Reshaping a nanobody against IbaG

A leucine sits where a helix gives way to a loop on IbaG, an acid stress protein from Gammaproteobacteria. With the aspartate beside it, it offers a nanobody a greasy side chain and a negative charge close together.

Target sequence: MLGFASPCSSQLRTIPRLSNAVVSVNGMGMQVELIEQRLLEHFPSSDVKVNGDGSHFDVRVVSAAFLDLRAVKRQQLVYAAVNDWIKDGSLHAINIKALTPDEAQP

Starting nanobody: QVQLVESGGGLVQAGGSLRLSCAASGSSLDSYVTGWYRQAPGKQRELVAAISSRGRTLYADSVKGRFTISRDNAKNTVYLQMNSLKPGDTAVYYCNLARYSDYTALFYWGQGTQVTVSS

Nothing here has been made or assayed, so every structure and binding effect is a prediction. Numbering runs sequentially along each chain, not by an antibody scheme.

At the start, the nanobody's CDR2 loop gathers around target Leu67 and Asp68, while CDR3 reaches target Phe43, Ala65 and Leu77. Each candidate swaps nanobody residues in the baseline, the best design so far, and is compared with it.

1. Ala105Val enlarges a CDR3 residue that only grazes target His42. The modelled interaction is essentially unchanged, and the baseline stays. Valine rests more fully against His42, but that contact apparently adds little.

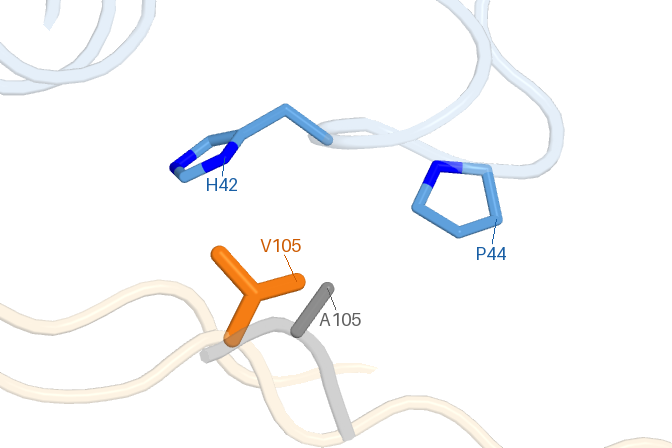
Ala105Val near target His42 and Pro44, with the old side chain in gray, the new one in orange and target residues in blue. Each close-up shows one of several predicted models, with close polar atoms joined by dashes; some don't hold up in repeat predictions, and the text doesn't count them.

2. Val33Tyr in CDR1 comes with Tyr100Thr in CDR3. Val33 lies against target Ala64, Ala65 and Leu67, while Tyr100 covers target Phe43, Ala65, Phe66 and Leu77 and hydrogen-bonds to Ser63. The modelled interaction gets weaker, and both swaps are dropped. No reliable pose emerges, so crowding at 33 and lost coverage at 100 are only possibilities.

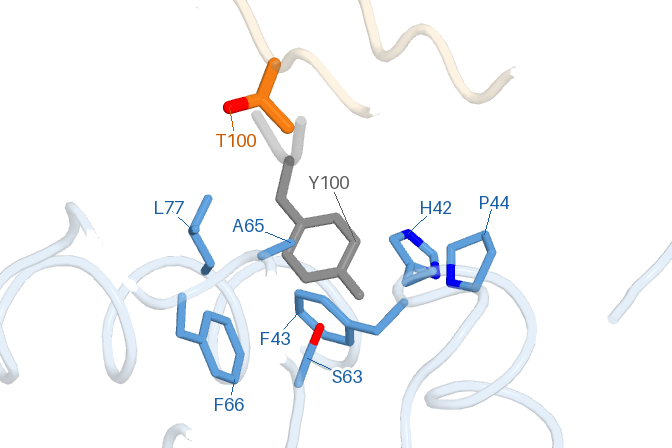
Tyr100Thr overlaid on the earlier pose, with target Phe43, Ser63, Ala65, Phe66 and Leu77.

3. Thr104Leu changes a CDR3 residue with no lasting target contact. The modelled interaction gets much stronger, and this candidate becomes the baseline. Leucine makes no lasting contact either, so the contacts cannot explain the gain. It may influence the shape of the loop.

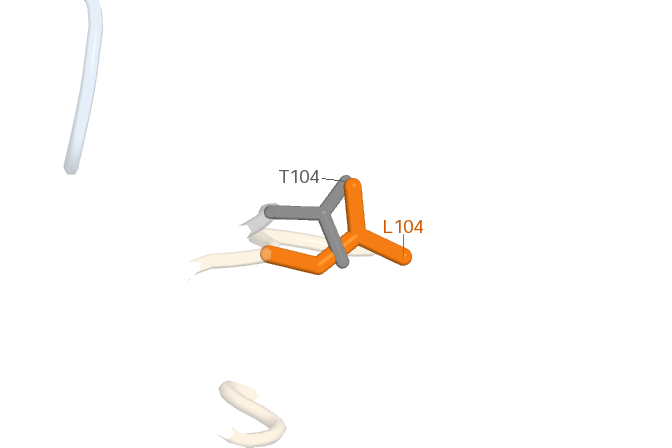
Thr104Leu, with no target residue close enough to draw.

4. Ser53Thr in CDR2 is paired with Phe107Leu in CDR3. Ser53 hydrogen-bonds to target Asp68, and Phe107 lies against target Pro44 and Ala65. The result is a much weaker modelled interaction, and neither swap is kept. The complex cannot be placed with confidence. Threonine's methyl might disturb the hydrogen bonding, or leucine might cover the proline less well than a flat ring.

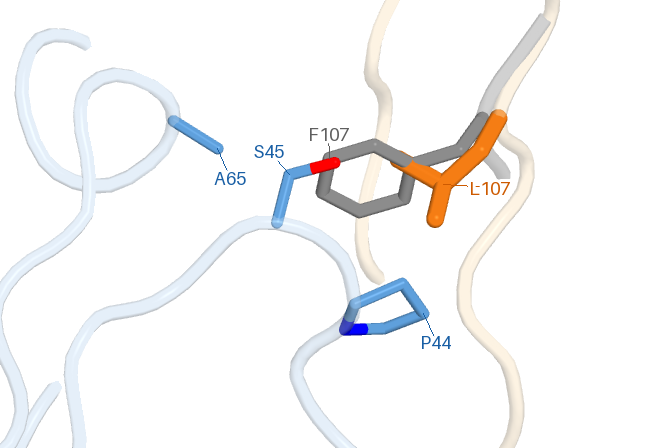
Phe107Leu overlaid on the earlier pose, with target Pro44, Ser45 and Ala65.

5. Ala98Lys and Tyr103Gln both alter CDR3, where Ala98 touches target Ala65 and Tyr103 brushes target Ala80. The modelled interaction weakens sharply, leaving the baseline in place. There is no dependable pose to inspect. A long, charged lysine may not fit where a methyl sat, though the glutamine could also contribute.

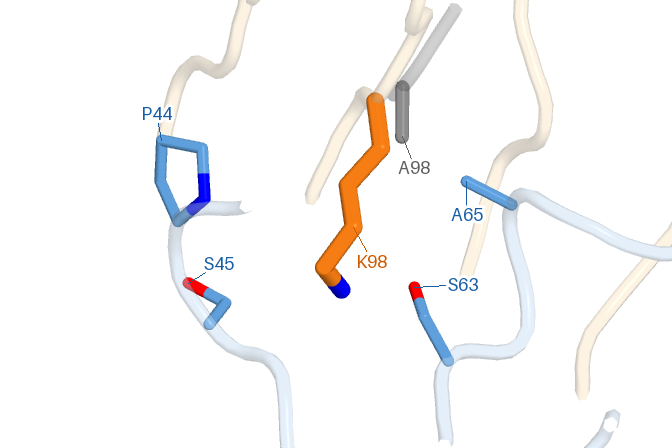
Ala98Lys with target Pro44, Ser45, Ser63 and Ala65.

6. Asp102Glu lengthens a CDR3 acid that has no stable target partner in this baseline. The modelled interaction gets weaker, so aspartate stays. Glutamate forms a salt bridge with target Lys73 and touches Leu77, but nanobody Tyr100 loses target Leu69 and Leu77. The new ion pair may come at the expense of hydrophobic contact.

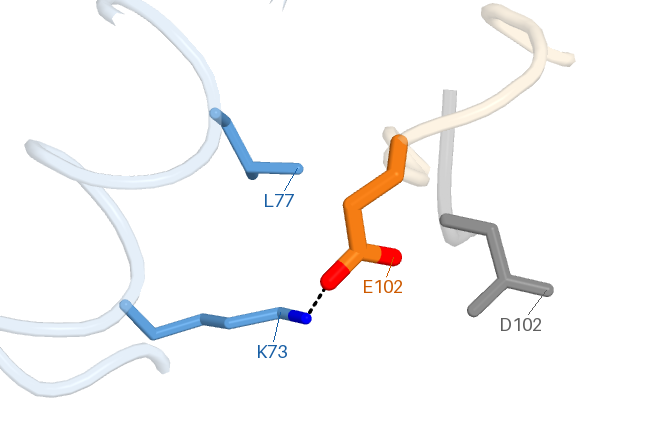
Asp102Glu with target Lys73 and Leu77.

7. Tyr100Leu replaces the CDR3 ring now lying against target Phe43, Ala65, Phe66, Leu69 and Leu77. A weaker modelled interaction follows, and tyrosine is retained. Leucine reaches the same residues, so the contacts leave the loss unexplained. Touching the same neighbours need not mean fitting them equally well.

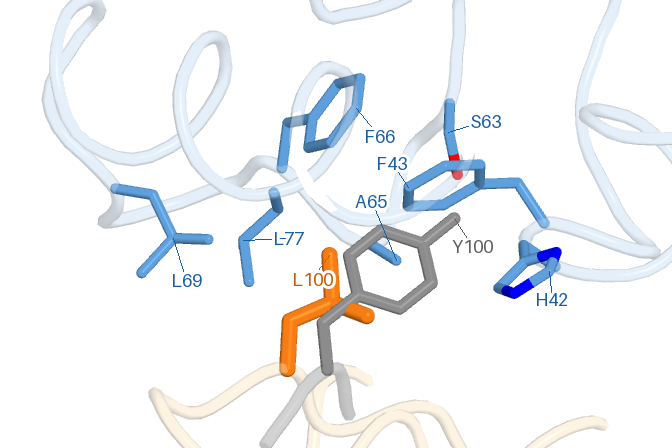
Tyr100Leu with target Phe43, Ala65, Phe66, Leu69 and Leu77.

8. Arg56Lys in CDR2 accompanies Phe107Tyr in CDR3. Arg56 skims target Leu67, and Phe107 contacts target Pro44 and Ala65. The modelled interaction gets stronger, and both swaps enter the baseline. In a shifted pose, Lys56 lies against Leu67, Tyr107 keeps Pro44, and nanobody Tyr100 hydrogen-bonds to that proline's backbone. Lysine's hydrocarbon stem may suit the leucine, but neither swap can be credited separately.

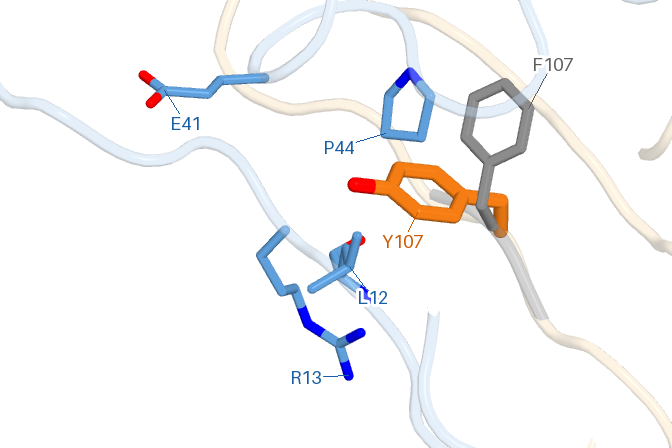
Phe107Tyr with the old binder overlaid on the new pose, near target Leu12, Arg13, Glu41 and Pro44.

9. Ala98Gly removes a CDR3 methyl that now only lightly meets target Ala65. The modelled interaction becomes far weaker, so alanine remains. No trustworthy pose is found. Glycine may leave a gap or loosen the base of the loop, which would let a slight contact conceal an important role.

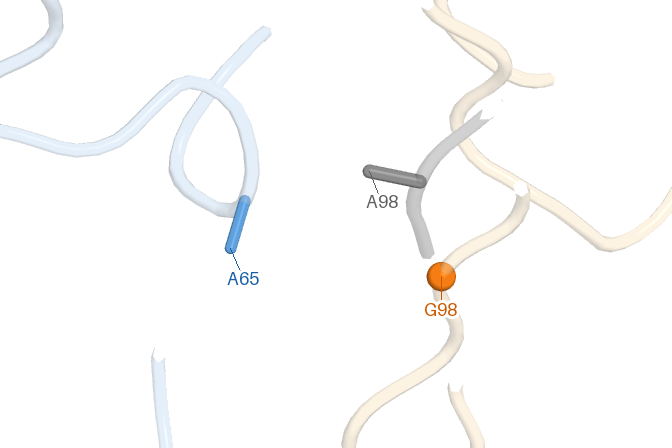
Ala98Gly with target Ala65.

10. Ser31Ile in CDR1 joins Arg54Ser in CDR2. Ser31 has no regular target contact, and Arg54 grazes target Leu67 and Asp68. The modelled interaction holds about level, and the baseline stands. Ile31 stays clear of the target, while Ser54 hydrogen-bonds to Asp68. As the pose shifts, nanobody Ser52 gains a bond to Asp68 and Ser53 loses one, so gains and losses may cancel.

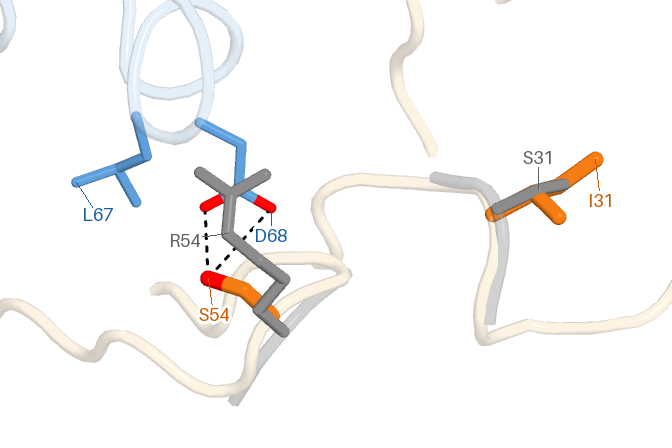
Arg54Ser and Ser31Ile with target Leu67 and Asp68.

11. Tyr32Leu in CDR1 and Tyr59Trp in CDR2 replace rings at the fringes of target Asp68 and Gln105, respectively. The modelled interaction gets much weaker, and the pair is discarded. Neither new residue holds a target contact. The pose moves, and nanobody Val33 loses target Ala64, Ala65 and Asp68, despite a new salt bridge from nanobody Arg54 to Asp68. One or both tyrosines may help position the loops.

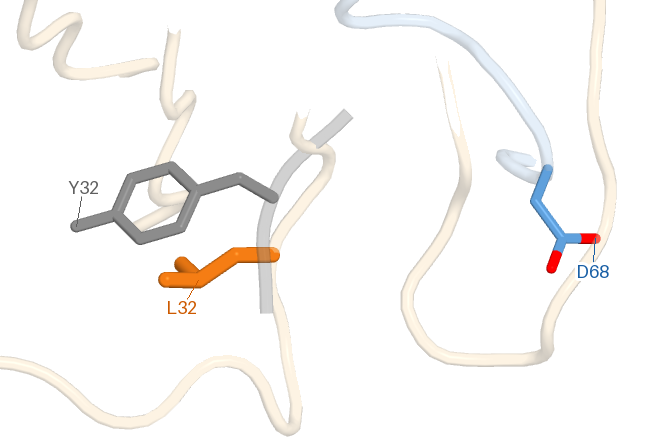
Tyr32Leu with target Asp68.

12. Ser31Ile returns, now with Leu58Ile in CDR2. Ser31 still lacks a lasting partner, whereas Leu58 lies against target Leu67, Pro101 and Asp102. The modelled interaction strengthens, and the pair is carried forward. Ile31 brushes target Asp68, and Ile58 keeps leucine's neighbours. The different branching may fit better, but such similar contacts do not reveal which swap helps.

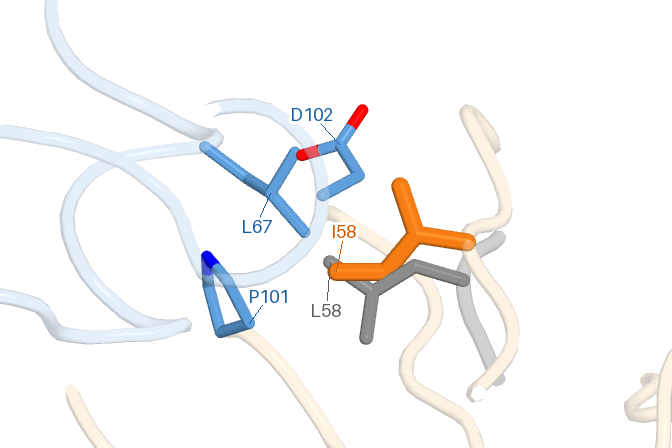
Leu58Ile with target Leu67, Pro101 and Asp102.

13. Asp102Glu is combined with Leu106Ser in CDR3. Nanobody Asp102 now forms a salt bridge with target Lys73, while Leu106 has no persistent target contact. Little changes in the modelled interaction, and neither swap is adopted. Glutamate keeps the bridge and adds target Leu77, and Ser106 finds no partner. Again, the longer acid shows no evident benefit.

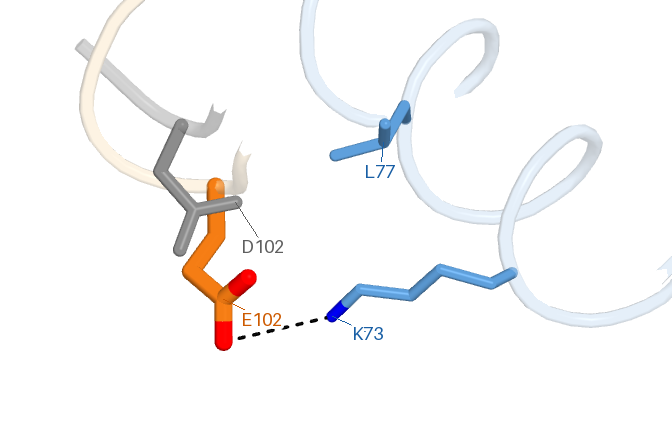
Asp102Glu with target Lys73 and Leu77.

14. Tyr100Val shrinks the CDR3 residue that contacts target Phe43, Ala65 and Phe66 and hydrogen-bonds to Ser63 and the Pro44 backbone. The modelled interaction stays about the same, and the baseline keeps tyrosine. Valine meets target Leu69 and Leu77 in a shifted pose, where nanobody Tyr37 gains target Ser45 and Ala98 settles against target Ala65. This rearrangement may compensate for the missing ring, although leucine fared worse in an earlier baseline.

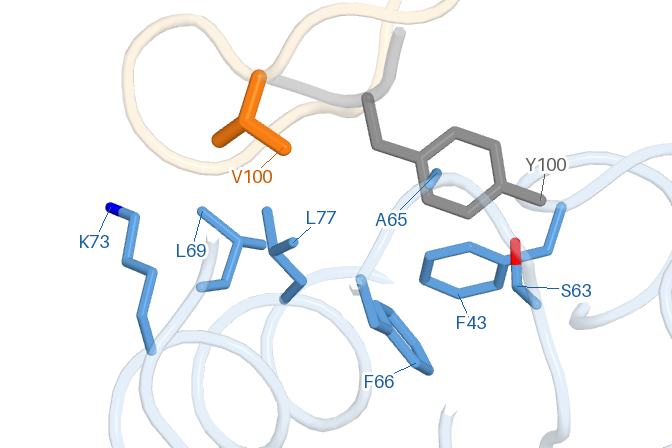
Tyr100Val with target Phe43, Ser63, Ala65, Phe66, Leu69 and Leu77.

15. Ser52Tyr puts a ring in place of a small CDR2 side chain that touches target Leu67. The modelled interaction is greatly weakened, and serine stays. With no credible pose, the cause is uncertain, but there is probably too little room beside Leu67.

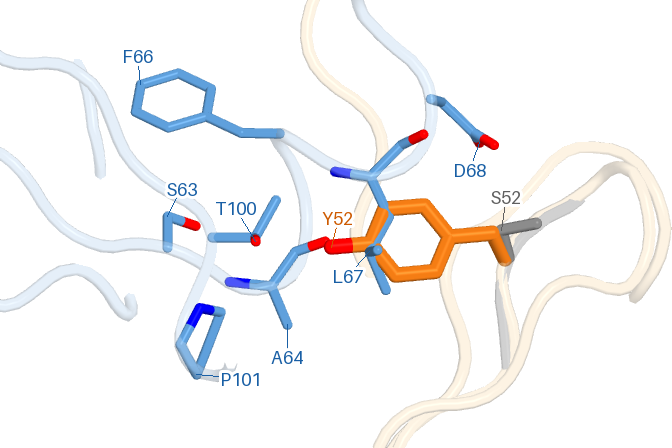
Ser52Tyr overlaid on the earlier pose, with target Ala64, Phe66, Leu67, Asp68 and Pro101.

16. Ala105Val is tried on the current baseline, where this CDR3 alanine touches target Pro44. The modelled interaction gets stronger, and valine joins the baseline. The pose shifts, seating Val105 against target Phe43, Ala65 and Leu77 as nanobody Tyr100 leaves Phe43. In the framework, Tyr37, Leu47 and Lys64 gain target Ser45, Ala64 and Gln105, respectively. The same swap was neutral in candidate 1, so the intervening changes presumably let valine reach this hydrophobic patch.

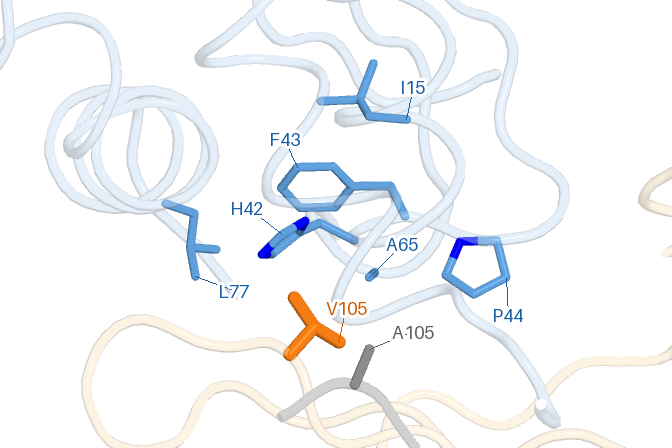
Ala105Val with target Phe43, Pro44, Ala65 and Leu77.

17. Ala98Leu enlarges the CDR3 residue resting on target Ala65. The modelled interaction turns much weaker, and the swap is dropped. Leucine keeps Ala65 and adds target Ser45, but the pose shifts and nanobody Leu47 and Lys64 lose their newly gained contacts. Together with the glycine and lysine results, this suggests a space sized for alanine.

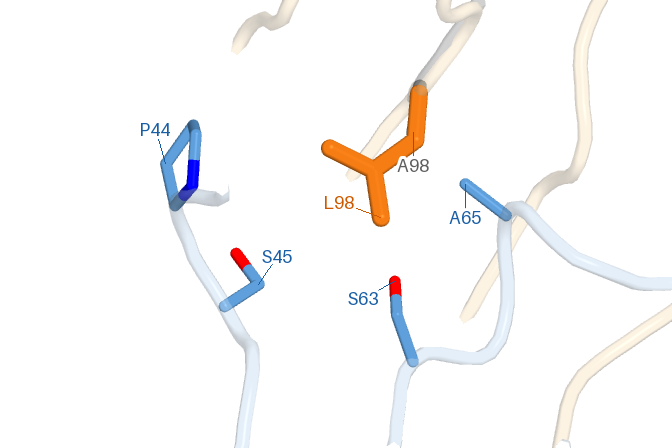
Ala98Leu with the old binder overlaid on the new pose, near target Pro44, Ser45, Ser63 and Ala65.

The best design overall is candidate 16, carrying Ser31Ile, Arg56Lys, Leu58Ile, Thr104Leu, Ala105Val and Phe107Tyr. Its modelled interaction is much stronger than the starting nanobody's, and its interface is predicted with confidence.

Final nanobody: QVQLVESGGGLVQAGGSLRLSCAASGSSLDIYVTGWYRQAPGKQRELVAAISSRGKTIYADSVKGRFTISRDNAKNTVYLQMNSLKPGDTAVYYCNLARYSDYLVLYYWGQGTQVTVSS

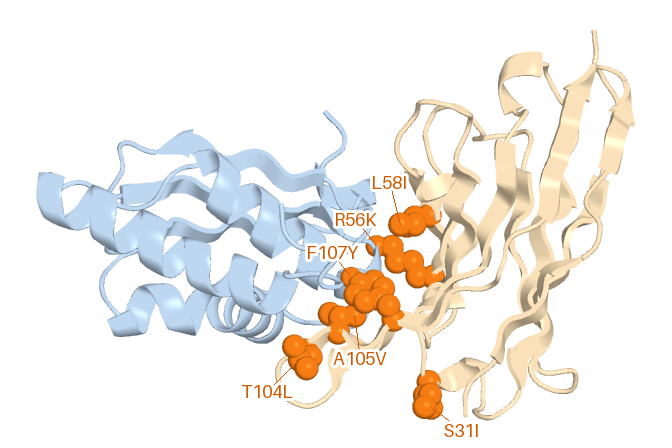
The final complex, with the target in pale blue, the binder in pale orange and side chains that differ from the start as orange spheres.

Against IbaG, the predictions favor close hydrophobic contact in two areas. Around target Leu67, the nanobody sets Val33, a small Ser52, the stem of Lys56 and Ile58, with Ser53 hydrogen-bonding to target Asp68 and Lys56 pairing with target Asp102. Across target Phe43, Ala65 and Leu77, it places a compact, branched Val105, flanked by Tyr100 on target Leu69, Lys73 and Leu77 and the Tyr107 ring on target Phe43 and Pro44. They also favor alanine at nanobody position 98 and leucine at 104, though the latter's benefit is unexplained by contacts.

The predictions argue against a bulky ring at nanobody position 52, against growing or removing the methyl at 98, against leucine at 100, and against replacing Tyr32 and Tyr59 together. Extra salt bridges bring no predicted gain here when hydrophobic contacts are lost alongside them.